# Point mutations in a helical minibinder against an insect peptidylprolyl isomerase

The target is a peptidylprolyl isomerase from a winged insect (Pterygota), possibly only part of the full protein. The site is mostly helical, with some neighboring loops, and mixes charged and nonpolar side chains.

Target sequence: MEAENSKPLENGTAERINESEPQEDGKEEWLDVLGSGQIKKKVLVEGEKDTRPQRSDVCEVKIEGRLQDGTVIEKCDNLVLSAMEGEAIQGVDIVLTLMDLGERCLLEIGPRFAFGSIGRAAENSFPAVPGDATVFYTLELLSSRPEDELESLPLTERRKIGNRKRERGNWWYGRGENTLAIQCYRRALDYLDEAVGGIQVEPDNAVDDPDKEEKDNLLLHILEDRLKVYNNLAAAQLKIGSFDAALMSVENVLRCQPNNVKALFRKAKVLSEKGENQAASEVLERITILDPENKTVFVELKKERMRAKERTQGEKNLYQKMMGTKSSQSPSKQKKVDRGSRSKLPWGVVAGSMAAVVAGMVAYRLKFI

The 76-residue starting binder: MSRRERRRRERRRRELLARLEELEQLILGWIRELIEDYRENGEQALKSDYGDYILSNIQHNIEEMMDIFEELERLE

Predicted structure:
């Protein structure tokens, strides 16, 4: 009844990869993790079965990365990573989800999942990684544990973890990886945000608390670090077209630093990208008051004023054309045919189609409430 | 409800709606990556550990969207 179909496992699953070093004589063959040859893994020491990290588990790894010629480009005996949160190059992050506790493996990682065509500048006493380099890593999963509850962490530890995630976000942002940068920045905010995990201003009846001054200073530093995250988060959000999110991030900065020229300029840029040219010009006008010697702002202000005038004139012309028709009373049916320029979002159309599938499923469930 | 509480609810509501917009863009980024991998690798992209990794990230973002819709409902 159920016939056992042919299973050419030996010929189709085993992929023979050229050996780069004779002394790396492992017991298992190289595994093609992606099926494309871009990530190859060879287990050197097996770990405990069924102990793979889950998302956000705090992992401690021993890591060493090399170029083809053996040049060490990265090395850390005790690197702490949150699993699946983009805290390493993608090849490492992916493979971490496939490692059992105590496992040690070798990786060959093609440039798409490593340092891409950009490569990496020299850093931390390690040489540069050239563009389009295949890199070779040794990983060992030393420990894995669930993420701590935020309420259980001292403020000093929350700040340390938040800043580590912020710095990783900065690394991705500098590489043009805005999606990964946002992921890291959002995780940083989970640790640095007042509303999460009970970061609270101390009650007034603690005036004589001997730790009050130290605690107040720490809270100020956390605020400063949080504003750095929001500034960078806004930049990445702008790059991916998340304009409302970018505005919220900028407003979080401006609420605390209302005259921050960098944040104001970013706000004007976001408003301009949304087509809200009058609002952008008003923000730029405020910058001209705060920094009157900044000629770049005046140039941008002139441009935004011209764009706002053109938009207003275009809308007025459309309105006059509609009111000039002698169509009797079904005027709104042609008005429903929008202005074509608003519906032209080439990236928005493709993105909207896929997002509409996801949002439609969520909206459908909301309607059954 | 006080004026301060009303402003706080409205700010939270704006924040959540903006996060939904951001999550939409993040999901589309992962979907684009999956499509590009499928172009290169065909059906193996859907069966690979990288495909599972991408789908896990999409699911994670969708779960947050659902949590946000629940919170938005409570704010109304």
């Amino acid at each position: 009844m159920e016939a056992e179909n042919s299973k050419p496992l030996e010929n189709g699953t085993a992929e023979r990869i050229n050996e780069s070093e004779p002394q790396e004589d492992g017991k298992e063959e190289w595994l093609d993790v992606l099926g494309s040859g871009q990530i190859k893994k060879k287990v050197l020491v097996e770990g405990e079965k069924d102990t793979r990290p889950q998302r956000s588990d705090v992992c401690e790894v021993k890591i060493e990365g090399r170029l083809q010629d053996g040049t060490v480009i990265e090395k850390c005996d005790n690197l702490v990573l949150s699993a699946m949160e983009g805290e390493a190059i993608q090849g490492v992050d992916i493979v971490l989800t496939l490692m059992d506790l105590g496992e040690r493996c070798l990786l060959e990682i093609g440039p798409r999942f490593a340092f891409g065509s950009i490569g990496r500048a020299a850093e931390n006493s390690f040489p540069a990684v050239p563009g389009d380099a295949t890199v070779f890593y040794t990983l060992e999963l030393l420990s894995s544990r669930p993420e701590d509850e935020l309420e259980s962490l001292p403020l000093t530890e929350r700040r340390k973890i938040g800043n580590r995630k912020r710095e990783r976000g900065n690394w991705w942002y500098g590489r043009g990886e805005n999606t990964l940068a946002i992921q890291c920045y959002r995780r940083a905010l989970d640790y640095l945000d007042e509303a999460v995990g009970g970061i609270q201003v101390e009650p007034d009846n603690a005036v004589d608390d001997p730790d009050k001054e130290e605690k107040d200073n720490l809270l100020l530093h956390i605020l400063e670090d949080r504003l750095k995250v929001y500034n960078n988060l806004a930049a990445a959000q702008l790059k991916i077209g998340s304009f409302d999110a970018a505005l919220m991030s900028v407003e979080n900065v401006l609420r605390c630093q209302p005259n921050n020229v960098k944040a104001l300029f970013r706000k004007a840029k976001v408003l301009s990208e949304k087509g809200e040219n009058q609002a952008a010009s008003e923000v730029l006008e405020r910058i001209t008051i705060l920094d009157p010697e900044n000629k770049t702002v005046f140039v941008e202000l002139k441009k935004e004023r011209m764009r706002a005038k053109e938009r207003t004139q275009g809308e007025k012309n459309l309105y006059q054309k509609m009111m000039g028709t002698k169509s009797s009373q079904s005027p709104s049916k042609q008005k429903k045919v929008d202005r074509g320029s608003r519906s032209k979002l080439p990236w928005g159309v493709v993105a909207g189609s896929m997002a509409a599938v996801v949002a439609g499923m969520v909206a459908y469930r909301l309607k059954f409430i | 409800m006080s004026r301060r509480e009303r402003r706080r609810r409205e700010r939270r509501r704006r924040e959540l709606l903006a996060r939904l917009e951001e999550l939409e863009q993040l999901i589309l980024g992962w979907i684009r990556e999956l499509i590009e991998d499928y172009r290169e690798n065909g059906e193996q992209a859907l069966k690979s550990d990288y495909g599972d990794y991408i789908l896990s990230n999409i699911q994670h973002n969708i779960e947050e969207m659902m949590d946000i819709f629940e919170e938005l409902e409570r704010l109304e």

All structures and binding effects here are computed, and would need experiments to confirm them. Each variant is compared with its parent, the best design up to that point.

## Asp52Gln

Carrying Asp52Gln, the binder is predicted to attach to the target much more firmly. This removes a negative charge from helix 3, and the binder settles into a different position. Neither side chain touches the target consistently, so direct contacts don't explain the gain. This variant becomes the parent.

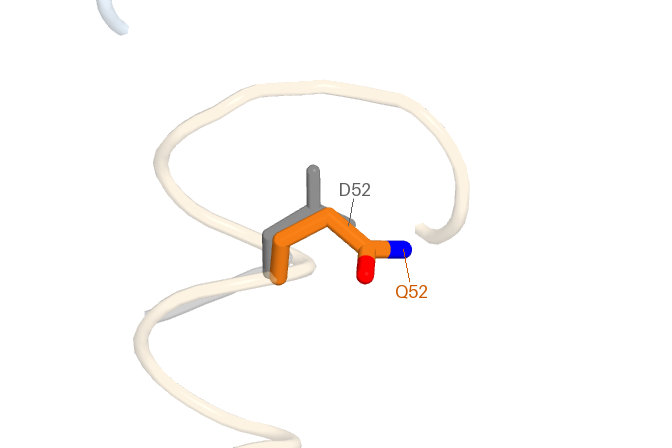
Asp52Gln, with the old side chain in gray and the new one in orange; target residues, blue in the close-ups, are too distant to appear here. In every panel, a dashed line is a polar contact in that particular model; the text goes by what most predictions agree on, which may be fewer bonds.

## Glu43Gly

With Glu43Gly, the complex is expected to form about as readily. Glu43, in helix 2, has no lasting contact with the target, and neither does glycine, although the binding geometry changes. The side chain seems dispensable, but the parent stays.

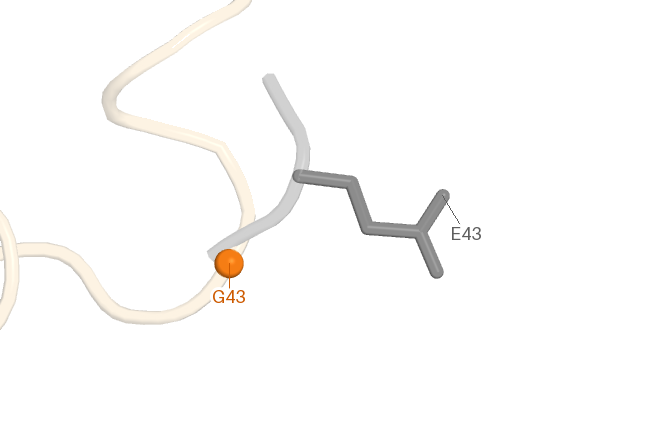
Glu43Gly, with no target residue near enough to draw.

## Glu15Leu and Leu72Ala

Together, Glu15Leu and Leu72Ala are predicted to be detrimental to binding. In helix 1, leucine rests against target Met248 just as glutamate does. In helix 3, shortening Leu72 removes its contact with target Phe368. Lost hydrophobic surface could be the cost, but neither mutation is tested alone. Both are dropped.

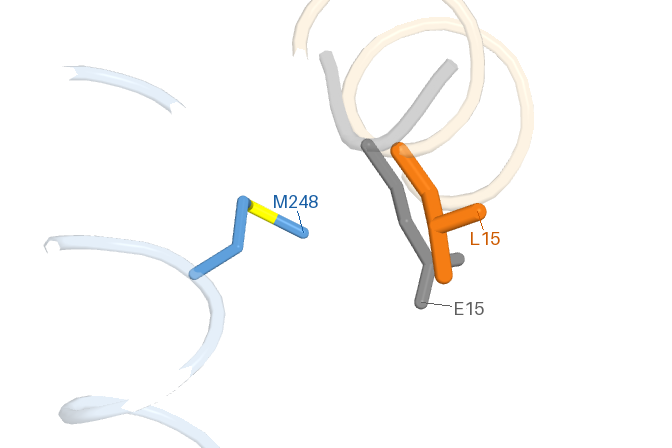
Glu15Leu beside target Met248.

## Glu22Thr and Met65Tyr

A binder carrying Glu22Thr and Met65Tyr is predicted to attach far less firmly. Glu22, in helix 1, forms a salt bridge with target Arg186, hydrogen-bonds to Gln237 and lies against Ile182 and Ala245. The shorter, neutral threonine hydrogen-bonds to target Gln237 and Ser242 but gives up the rest.

In helix 3, Met65 touches target Met361, while tyrosine finds no stable partner. Other contacts rearrange too. The missing salt bridge is a plausible cause, though the tyrosine may share the blame. The parent is retained.

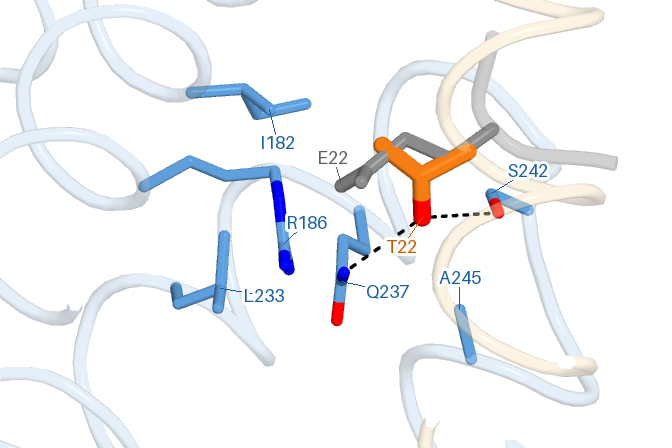
Glu22Thr among target Ile182, Arg186, Gln237, Ser242 and Ala245.

## Arg11Phe

If the binder undergoes Arg11Phe, the modelled complex forms more readily. Arg11, in helix 1, makes a salt bridge with target Glu251 and a hydrogen bond with Asn252, but also puts its positive charge near Arg255.

Phenylalanine gives up those polar bonds while keeping contact with target Met248 and Arg255, and binder Ala18 now reaches Met248 too. A neutral ring may offer similar packing without the repulsion. Phe11 is carried forward.

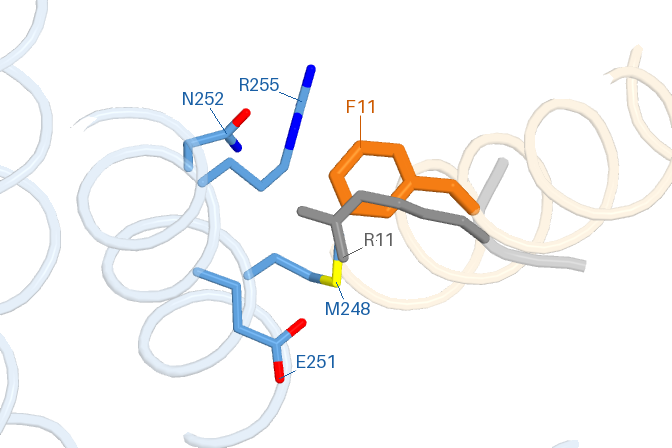
Arg11Phe with target Met248, Glu251, Asn252 and Arg255.

## Leu46Ile and Tyr50Leu

The pair Leu46Ile and Tyr50Leu is predicted to benefit binding. Leu46, in helix 2, has no regular partner, whereas isoleucine meets target Leu366. In helix 3, Tyr50 sits against target Leu34, Ile94 and Phe113, and leucine loses only Ile94.

This nonpolar patch apparently doesn't require an aromatic ring, though the credit can't be divided between the mutations. Both join the parent.

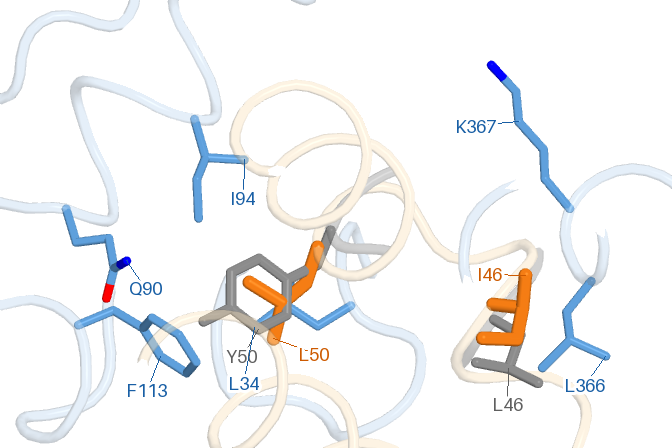
Tyr50Leu and Leu46Ile, with target residues including Leu34, Ile94, Phe113 and Leu366.

## Gln25Asn and Asp49Pro

With Gln25Asn and Asp49Pro, the binder is expected to hold the target more firmly. Gln25, in helix 1, leans on target Ile240, while the shorter asparagine hydrogen-bonds to Ser242. Asp49, in helix 3, lies against target Val33 and Leu98, and proline adds Leu34.

A nonpolar ring plausibly suits those greasy neighbors better than a carboxylate does. Binder Trp30 also gains a hydrogen bond to target Gln183. Either mutation could be responsible, and both are kept.

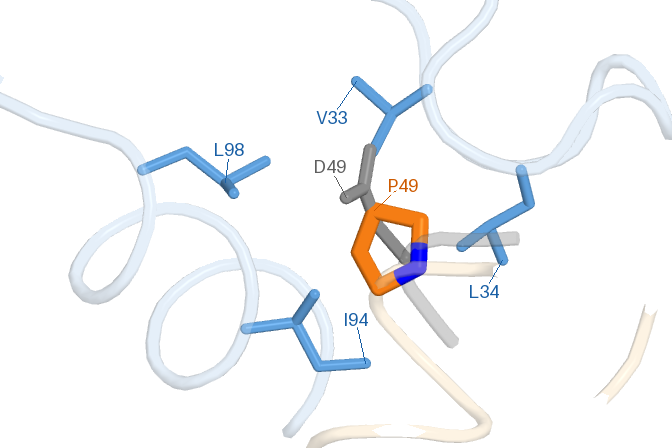
Asp49Pro near target Val33, Leu34, Ile94 and Leu98.

## Glu15Lys

After Glu15Lys, the complex should form about as readily, by prediction. Both side chains touch target Met248, probably through their aliphatic stems, so the sign of the charge seems unimportant. The parent keeps Glu15.

The binder also moves, separating its Phe69 and Leu72 from target Tyr364 and Phe368. That cautions against blaming the earlier Glu15Leu and Leu72Ala result on the lost Phe368 contact alone.

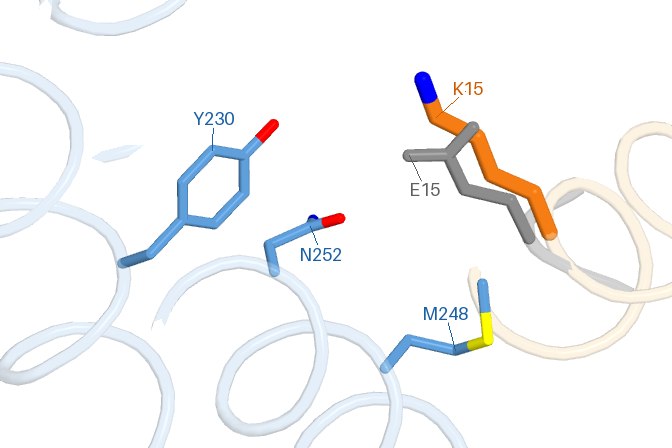
Glu15Lys near target Tyr230, Met248 and Asn252.

## Glu22His and Glu76Ile

Combining Glu22His with Glu76Ile is predicted to be strongly detrimental. Histidine still touches target Ile182 and Arg186, but the salt bridge is gone and its hydrogen bond goes to Gln183 instead of Gln237. At the binder's C-terminus, Glu76 only grazes target Phe368, and isoleucine makes no persistent contact.

The binder repositions, and its Glu21 loses a hydrogen bond to the backbone of target Phe243. Both variants that replace Glu22 fare badly, suggesting the carboxylate matters, although each carries a second mutation. Neither change is kept.

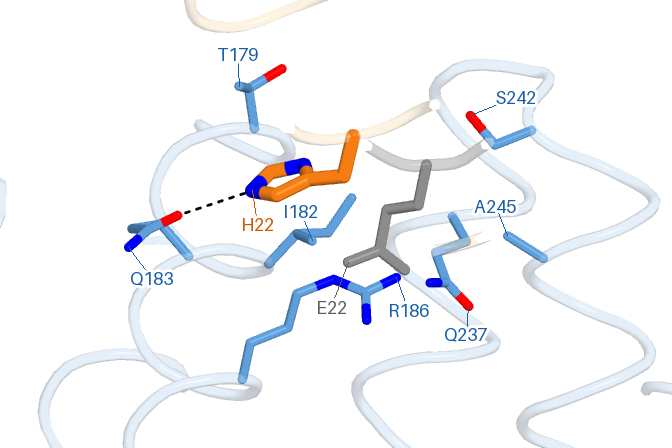
Glu22His with target Ile182, Gln183, Arg186 and Gln237.

## Ile62Leu

Carrying Ile62Leu, the binder is computed to attach with about equal firmness. This helix 3 position goes from brushing target Val357 to brushing Ala356, and a change in seating again costs the contacts with target Tyr364 and Phe368. Branching may matter little at so marginal a contact. Ile62 stays.

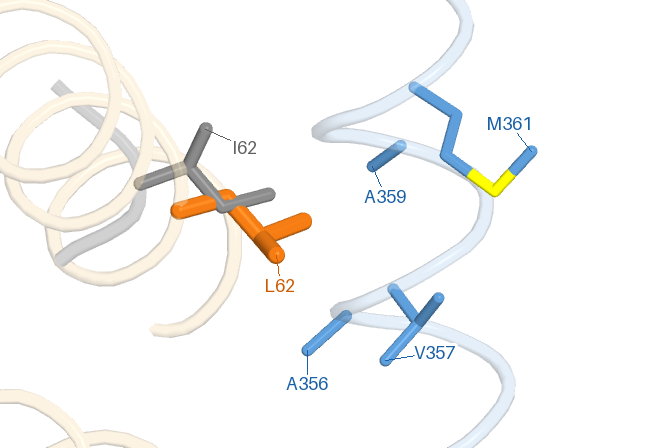
Ile62Leu near target Ala356, Val357, Ala359 and Met361.

## Phe11Arg

If the binder undergoes Phe11Arg, its complex is expected to form about as readily. Arginine regains the hydrogen bond to target Asn252 and the unfavorable proximity to Arg255, but lacks the ring's packing against Met248 and Arg255.

The reversal doesn't undo the earlier gain, so phenylalanine's advantage apparently depends on the rest of the design. The parent keeps Phe11.

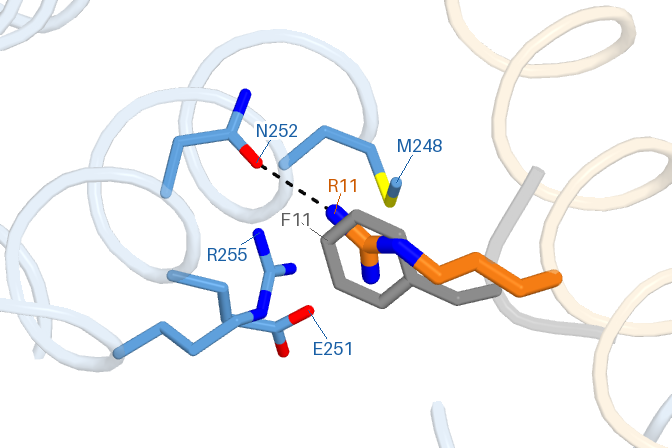
Phe11Arg with target Met248, Glu251, Asn252 and Arg255.

## Glu24Asp

Relative to the parent, Glu24Asp is predicted to be neutral for binding. Glu24, in helix 1, just skims target Met361. The shorter aspartate keeps the charge but loses that touch as the binder adjusts its position. The contact seems to contribute little, and the parent is unchanged.

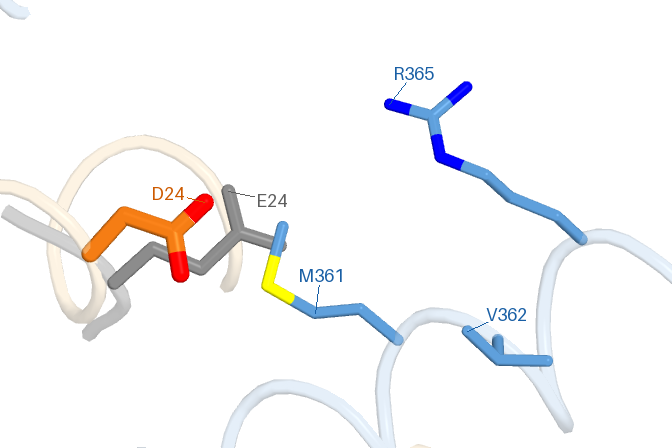
Glu24Asp near target Met361, Val362 and Arg365.

## Ile68Val

Carrying Ile68Val, the binder is predicted to attach more firmly. Neither residue at this helix 3 position engages the target, so the effect is presumably indirect.

As the binder reseats, its Ser56 and Asn57 gain hydrogen bonds to target Arg55 and Gln183, respectively. Target Glu251 loses its salt bridge with binder Arg14 but now touches binder Phe11. Val68 is kept.

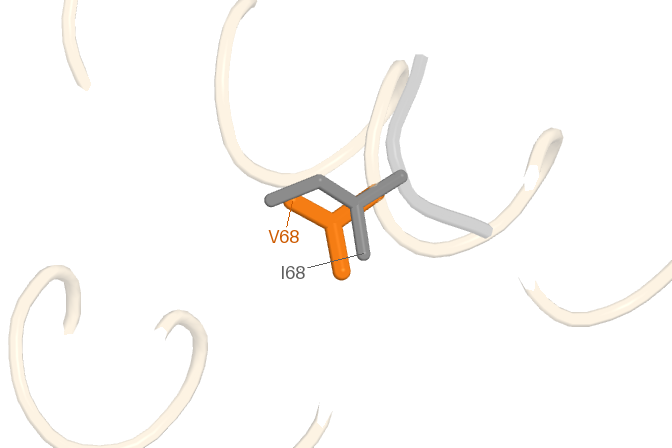
Ile68Val, with no target residue close enough to show.

## What this target wants from a binder

The best design is the Ile68Val variant, which also carries Arg11Phe, Gln25Asn, Leu46Ile, Asp49Pro, Tyr50Leu and Asp52Gln. It is predicted to bind far better than the starting design, with a confidently modelled interface.

Final sequence: MSRRERRRREFRRRELLARLEELENLILGWIRELIEDYRENGEQAIKSPLGQYILSNIQHNIEEMMDVFEELERLE

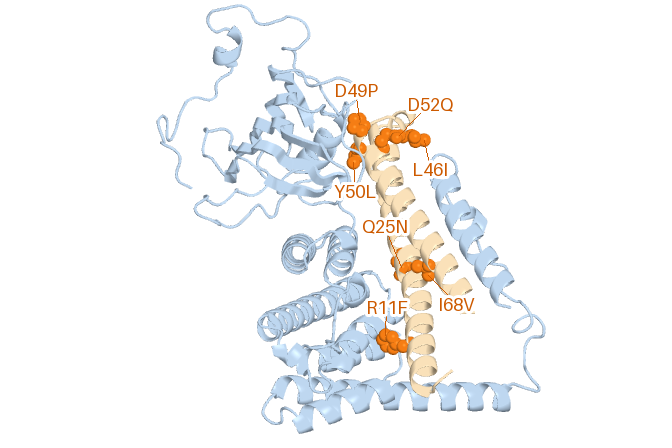
The final complex, with the target in pale blue, the binder in pale orange and side chains that differ from the start as orange spheres.

On helix 1, the predictions favor glutamate at position 22, facing target Arg186 and Gln237, along with a small amide at 25 near target Ser242. Phenylalanine suits position 11, though arginine does about as well in the later background. Binder Glu21 bonds to the target backbone from Phe243 to Ala245, and binder Trp30 engages target Gln183, but neither position is varied.

On helix 3, they favor nonpolar residues at 49 and 50 against the target patch of Val33, Leu34, Leu98 and Phe113, with polar residues at 56 and 57 near target Arg55. Gln52 and Val68 are favored without steady contacts of their own.

Binder positions 24, 43 and 62 tolerate the changes tried, as does 15 with lysine. The predictions argue against replacing Glu22, and against combining Glu15Leu with Leu72Ala, although those warnings all come from paired mutations.